Designing a minibinder against a DUF4625 domain-containing protein

The surface this binder covers lies mostly on strands of the target, a DUF4625 domain-containing protein from unclassified Flavobacteriales. Leucine and isoleucine side chains sit among several glutamates, with a short helix at one end. The binder has 83 residues, and its first helix lies across this surface. All structures and binding effects described here are computed, and none has been measured.

Target sequence: MNKLLFFLSISIIFNSCEVENNKIINYPSISIINPSQELFNTGQDINIDILISHDEVIDNILYIETCECTNENFNTLELIELKNVFQNEWNYQKTISTINIPTDVMCDYNIEISAEDISGNERSKSIYFHLMSMNEN

Starting binder: SEPERRKIEREARRAERLARAYEFNPKALVVKAGGTVEIDGADGTYTVADDATDEQLREIEEAKSLFEEYARELEEKQAQLAQ

Predicted structure:
Amino acid sequence: MNKLLFFLSISIIFNSCEVENNKIINYPSISIINPSQELFNTGQDINIDILISHDEVIDNILYIETCECTNENFNTLELIELKNVFQNEWNYQKTISTINIPTDVMCDYNIEISAEDISGNERSKSIYFHLMSMNEN
Amino acid sequence: SEPERRKIEREARRAERLARAYEFNPKALVVKAGGTVEIDGADGTYTVADDATDEQLREIEEAKSLFEEYARELEEKQAQLAQ
């Protein structure tokens, strides 16, 4: 019974999208609060602070952090996939410790973050920053 | 239909990102699992170190399985979009 109503709702939504050609498409917003610099010294903590917000409902979020180092034993991967978020806002905060990375090792970090609303509108951002040895005190 | 096509496009983008994550940094998975793995070729296959723990072996096998799953899903969704 409700399946027929569901199909009619799909048809209505499709026609509404055509009528909305003159409207501003509302995408999720991704704000990178930290990191705010491209270069870090070994031994520094690296703060990650990401805010995702949307006037509509966020459906899913994908966070992929890769670190590729000149000594591959220090390479890392962190992946977070959130489904059915159903919120207007999501904040992610974390601290990357670099104290255990030798000072002669350099690393390249890449963070990919994407957010998709329930209508399928998607926004993504990439962040690159580098860990260098500058501890010549 | 356009709603259906947009859904398939979203699923394809997701599968692509996940496949790249598990393929792009295979050494990062090994380091995170606490083991050393030699890569056996350009296709991203791995050889596990002799001293790997059971947990490390499970994580490596899971990562291989996930890459294959998402690569297959991407291929399937791309084929659907081509119709």

Each trial alters the running best, initially the starting binder, and is compared with it. Substitutions are always in the binder, in its first helix unless noted, and are carried forward only where stated.

1. What follows from Lys32 to Arg with Gln78 to Met, in the second helix? Prediction: The variant is inferior by the score. Lys32 only grazes target Asn75 and Leu77, and Gln78 has no stable contact. The variant cannot be placed reliably on the target, and these sparse contacts do not explain why.

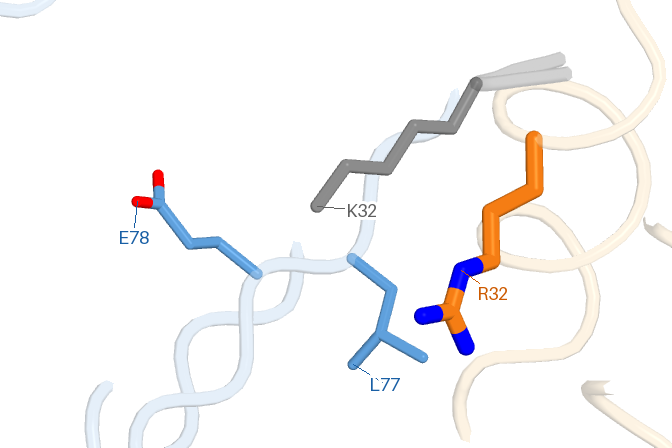
Lys32 to Arg near target Leu77 and Glu78, overlaid on the earlier pose, with the old side chain gray, the new one orange and target residues blue. Here and below, any dashes link polar atoms that lie close in one sampled model; the text follows the consensus of the predictions, so the two can differ.

2. How does Val31 to Ala fare with Lys32 to Arg? Prediction: The modelled interaction gets stronger. Ala31 rests against target Asn73 as valine did, while Arg32 hydrogen-bonds to the backbone of target Asn73 and Asn75. Binder Tyr22 and Phe24 gain packing against target Leu77 and Cys67, respectively. Arginine's several hydrogen-bond donors suit exposed backbone, but trial 1 suggests that its value depends on the accompanying changes. Both substitutions enter the running best.

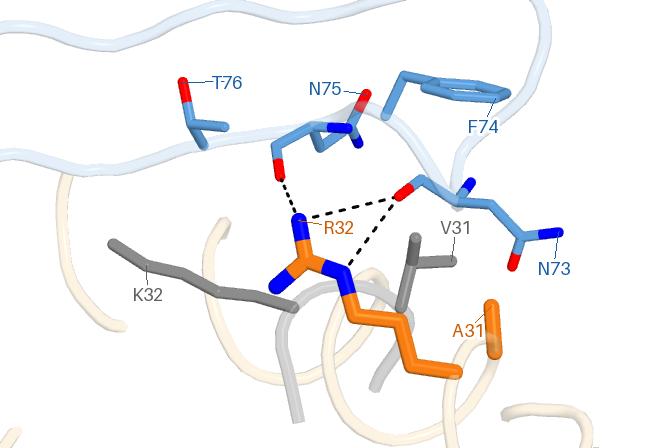
Val31 to Ala and Lys32 to Arg beside target Asn73 to Thr76, overlaid on the new pose.

3. What do Arg10 to Glu and Arg17 to Gln do? Prediction: The effect is strongly negative. Arg10 forms a salt bridge with target Glu116 and a hydrogen bond to the backbone of target Gly120; Arg17 pairs with target Glu122. The variant has no dependable pose. Removing two positive charges and adding a negative one probably suits this acidic patch poorly.

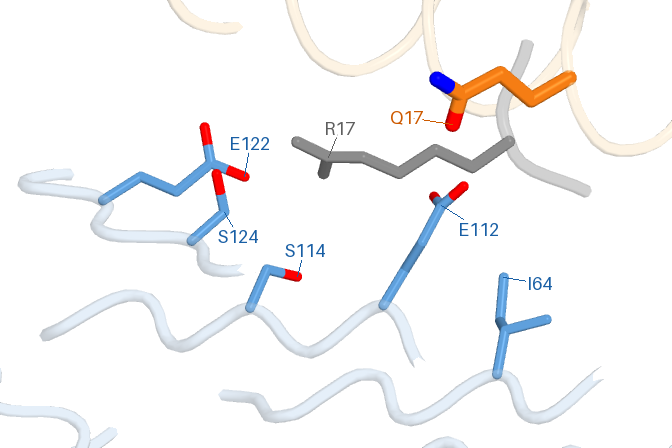
Arg17 to Gln near target Ile64, Glu112 and Glu122, overlaid on the earlier pose.

4. What comes of Arg6 to Tyr, Arg13 to Gly and Lys27 to Gly? Prediction: The variant is far inferior by the score. Arg6 has no lasting contact, but Arg13 and Lys27 form salt bridges with target Glu122 and Glu72, respectively. Glycine can make neither and tends to loosen helices. Either could matter, though the variant's position is too uncertain to tell.

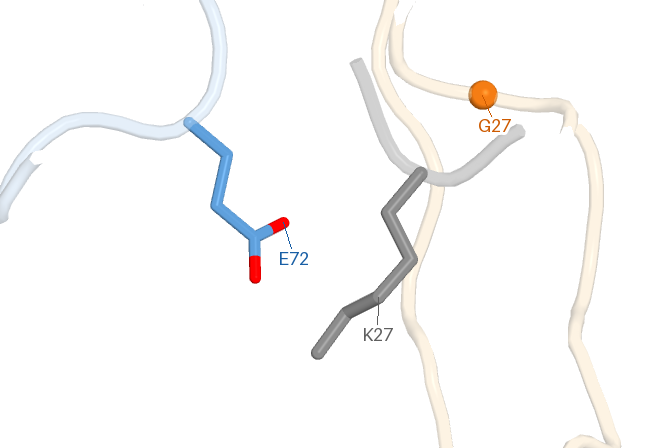
Lys27 to Gly beside target Glu72, overlaid on the earlier pose.

5. What about Arg10 to Asp, Phe24 to Tyr and Lys27 to Tyr? Prediction: The modelled interaction gets much weaker. Phe24 lies against target Thr66, Cys67, Glu68 and Asn75, and no reliable pose shows whether an added hydroxyl fits. The side chains that paired with target Glu116 and Glu72 are gone, and an acid at position 10 may again be repelled.

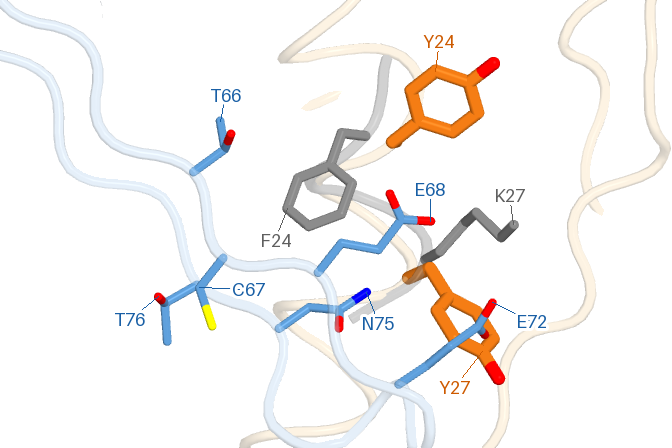
Phe24 to Tyr and Lys27 to Tyr near target Thr66, Glu68, Glu72 and Asn75, overlaid on the earlier pose.

6. How does the binder respond to Arg6 to Ala and Arg13 to Leu? Prediction: The effect is strongly negative. Leucine cannot reproduce the salt bridge from Arg13 to target Glu122, and the variant has no trustworthy placement. Arg6, despite lacking a stable contact, might contribute long-range attraction, so neither substitution can be blamed alone.

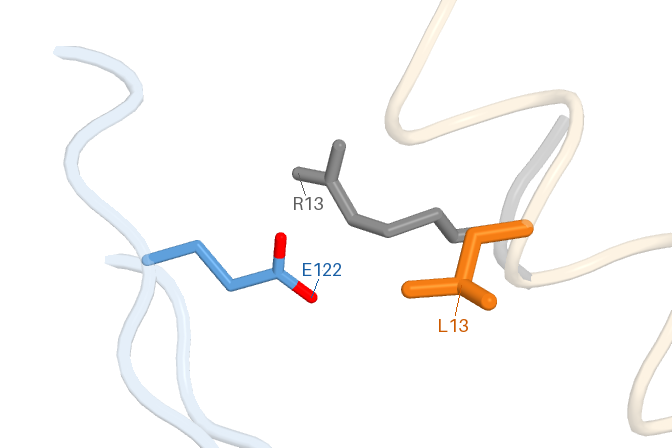
Arg13 to Leu beside target Glu122, overlaid on the earlier pose.

7. What results from Glu16 to Asp, Pro26 to Leu and Gln78 to Met? Prediction: The variant is far superior by the score. None of these positions holds a lasting contact before or after. The binder shifts, bringing its Ala21 against target Leu77 and taking its Phe24 off target Cys67. Replacing proline may steady the helix, but the contacts do not explain the gain and no substitution is isolated. All three are carried forward.

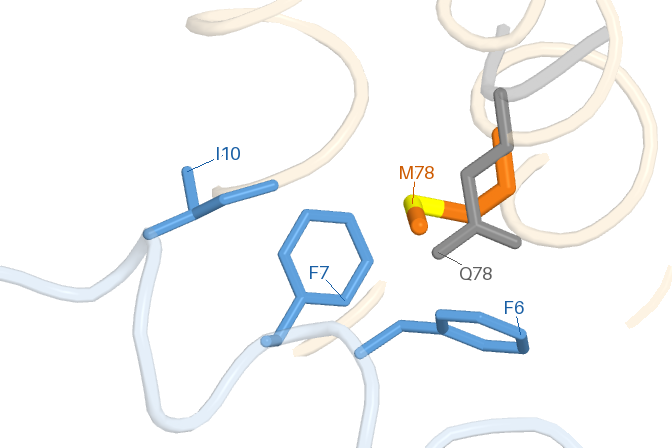
Gln78 to Met with target Phe6, Phe7 and Ile10, overlaid on the new pose.

8. What happens with Asp16 to Glu, Phe24 to Asp and, in the second helix, Leu74 to Thr? Prediction: The modelled interaction gets much weaker. Phe24 covers target Thr66, Glu68, Asn75 and Thr76, whereas aspartate keeps none of these contacts. The binder moves, and its Arg20 loses a salt bridge with target Glu112. Positions 16 and 74 stay clear of the target, so trading a broad ring for a small acid is the likeliest cause.

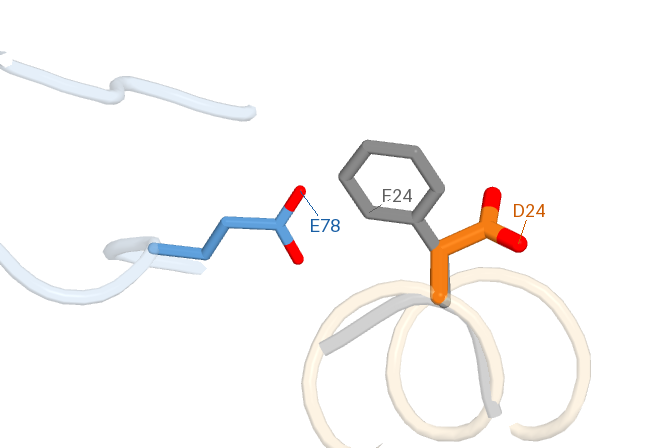
Phe24 to Asp with target Glu78, overlaid on the new pose.

9. How do Leu18 to Glu and Arg20 to Gln fare? Prediction: The effect is strongly negative. Leu18 nestles against target Leu62 and Leu79; glutamate keeps only Leu62 and brings its charge close to target Glu81. Gln20 gives up the salt bridge with target Glu112, and the pose shifts. An acid seems ill suited to a greasy patch bordered by another acid.

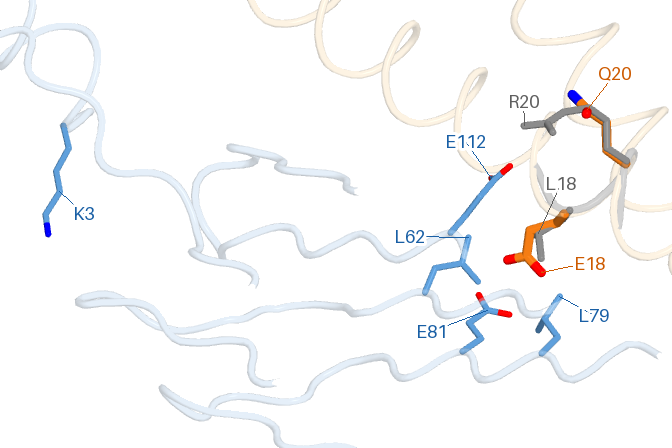
Leu18 to Glu and Arg20 to Gln near target Leu62, Leu79, Glu81 and Glu112.

10. What does Arg17 to His do alongside Tyr70 to Glu and Ala71 to Leu, both in the second helix? Prediction: The variant is inferior by the score. Arg17 lies against target Leu62 and pairs with target Glu122, while the shorter, mostly neutral histidine only brushes its neighbours. Glu70 loses tyrosine's faint contact with target Glu81, and position 71 stays clear. In the shifted pose, binder Arg20 also parts from target Glu112. Lost charge pairing plausibly contributes.

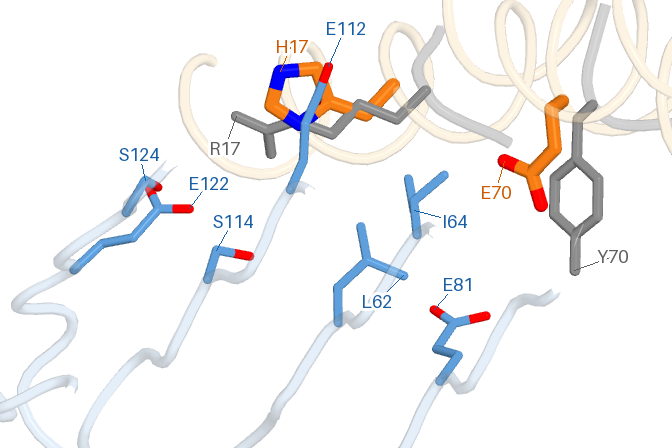
Arg17 to His and Tyr70 to Glu near target Leu62, Glu81, Glu112 and Glu122.

11. What follows from Asn25 to Val, Ala71 to Leu and Met78 to Val? Prediction: The modelled interaction gets much weaker. Val25 touches target Leu77 as asparagine did, and the other two positions make no lasting contact. However, the binder shifts, its Tyr22 leaving target Leu77 and its Arg32 leaving target Asn73. Valine is a poor helix former, so an indirect effect is possible.

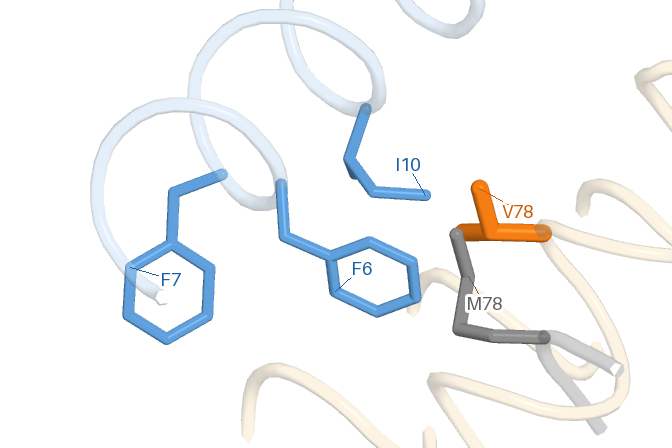
Met78 to Val with target Phe6, Phe7 and Ile10.

12. What comes of Ala12 to Ser and Ala21 to Thr? Prediction: The effect is strongly negative. Position 12 stays off the target, and Thr21 keeps alanine's contacts with target Ile64 and Leu77. Yet the pose moves, separating binder Arg17 from target Leu62 and binder Tyr22 from target Leu77. A branched, polar side chain may fit this close hydrophobic spot badly.

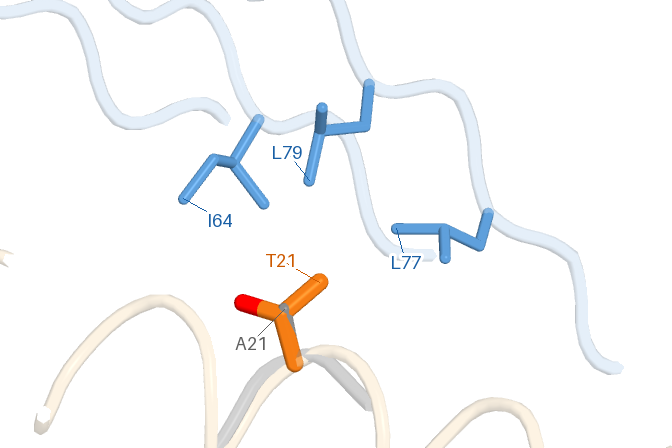
Ala21 to Thr near target Ile64, Leu77 and Leu79.

13. What about Asn25 to Ala with Ala31 to Pro? Prediction: The variant is inferior by the score. Ala25 only skims target Leu77, where asparagine packed, and Pro31, like alanine, makes little contact near target Glu72. As the binder shifts, its Phe24 reaches target Leu77 but its Ala21 and Tyr22 let go. Reduced packing or a proline-distorted helix could be responsible.

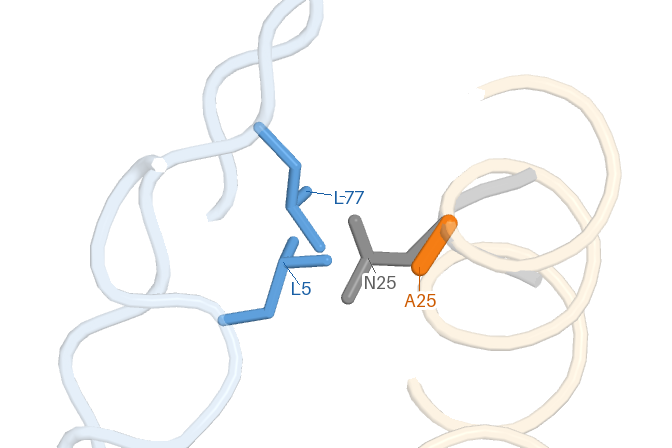
Asn25 to Ala with target Leu5 and Leu77, overlaid on the new pose.

14. How does the binder take Ala12 to Leu, Asp16 to Asn and Arg17 to Gly? Prediction: The modelled interaction gets much weaker. Positions 12 and 16 have no stable contact in either form. Gly17 loses arginine's hold on target Leu62 and Glu122 and just grazes target Ile64, and the pose shifts. Losing both reach and charge, with added helix flexibility, probably accounts for much of this.

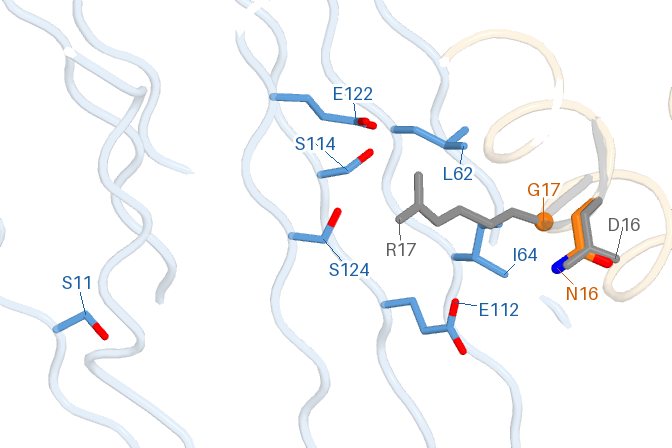
Arg17 to Gly and Asp16 to Asn near target Leu62, Ile64, Glu112 and Glu122.

15. What results from Arg13 to Phe, Arg20 to Tyr and Ala71 to Thr? Prediction: The variant is about level by the score. The rings give up the salt bridges with target Glu122 and Glu112 and touch those residues only lightly; position 71 stays clear. In the shifted pose, binder Arg17 switches from target Glu122 to Glu112, which may compensate. These two arginines thus appear replaceable in some combinations. The running best is unchanged.

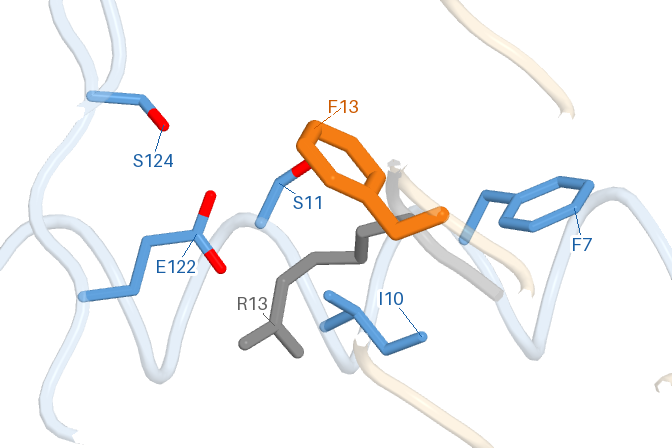
Arg13 to Phe near target Ile10, Glu122 and Ser124.

16. What do Arg10 to His, Arg13 to Trp and Arg17 to Leu do? Prediction: The effect is strongly negative. His10 hydrogen-bonds to target Glu116, Trp13 spreads over target Phe6, Ile10, Ser114, Glu122 and Ser124, and Leu17 meets target Ile64 and Glu112. All three arginines' salt bridges vanish, as does that of binder Arg20 when the pose shifts. The new packing apparently cannot replace so much charge pairing.

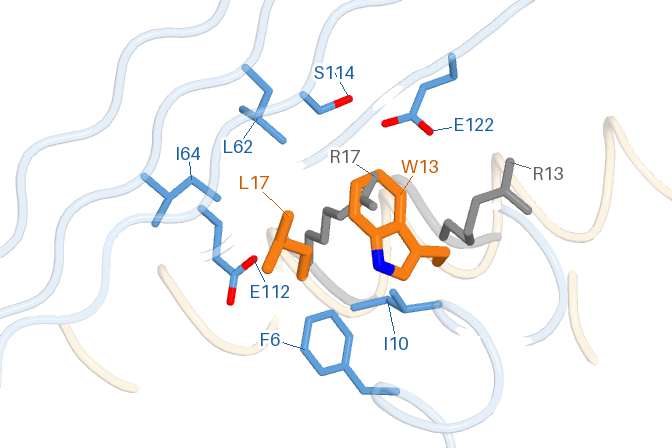
Arg13 to Trp and Arg17 to Leu near target Phe6, Ile10, Ile64, Glu112 and Glu122.

17. What happens with Arg14 to His, Asp16 to Glu and Ala31 to Val? Prediction: The modelled interaction gets stronger. Arg14 pairs with target Glu81 but sits near the like charge of target Lys83; histidine hydrogen-bonds to Glu81 without that repulsion. Val31 packs against target Glu72, which alanine only grazed, and position 16 stays clear. The binder shifts, and its Arg17 adds a salt bridge with target Glu112. Any of these may help, and all three substitutions are kept.

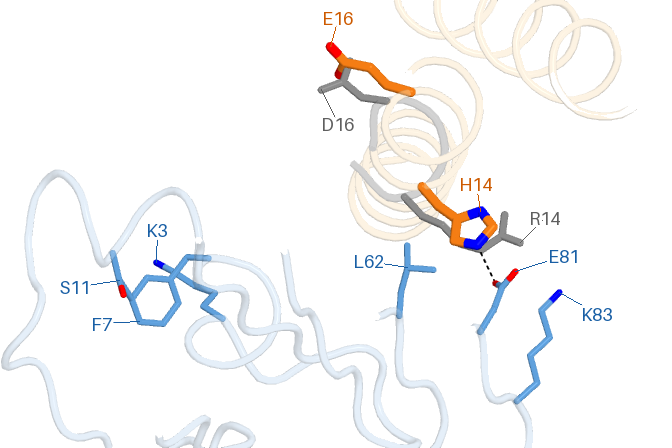
Arg14 to His and Asp16 to Glu near target Leu62, Glu81 and Lys83.

The design from trial 17 is the overall best, far superior to the start by the score and with a confidently modelled interface. Positions 16 and 31 have returned to their starting residues, leaving Arg14 to His, Pro26 to Leu, Lys32 to Arg and Gln78 to Met.

Final binder: SEPERRKIEREARHAERLARAYEFNLKALVVRAGGTVEIDGADGTYTVADDATDEQLREIEEAKSLFEEYARELEEKMAQLAQ

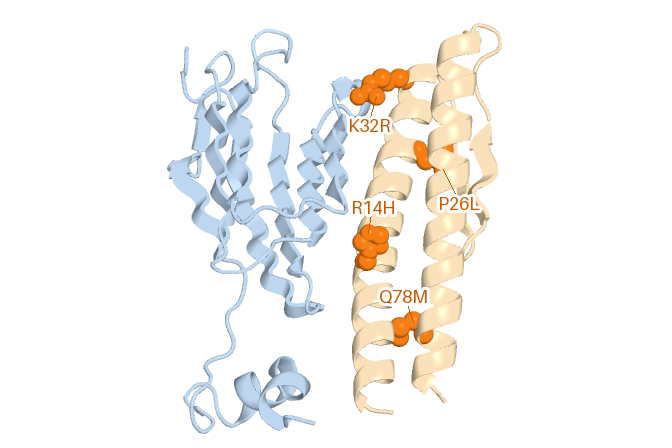
The final complex, with the target pale blue, the binder pale orange and side chains that differ from the start as orange spheres.

What does this target want from a binder? Every trial combines substitutions, so the preferences are inferred. The predictions favor long, positive side chains facing the target's Glu112, Glu116 and Glu122, especially binder Arg10 and Arg17, with more latitude at Arg13 and Arg20. At binder position 14, a neutral hydrogen-bonding side chain appears to suit the target's neighbouring Glu81 and Lys83.

In the middle, they favor binder Leu18, a small Ala21, Tyr22 and Asn25 over the target's Leu62, Ile64, Leu77 and Leu79, and the ring of binder Phe24 beside target Thr66. Further along, binder Val31 meets target Glu72, and binder Arg32 bonds to the backbone of target Asn73 and Asn75. The predictions argue against acids at binder positions 10, 18 and 24, threonine at 21, glycine or proline in the contacting helix, and removing the arginines at 10, 13 and 17 together.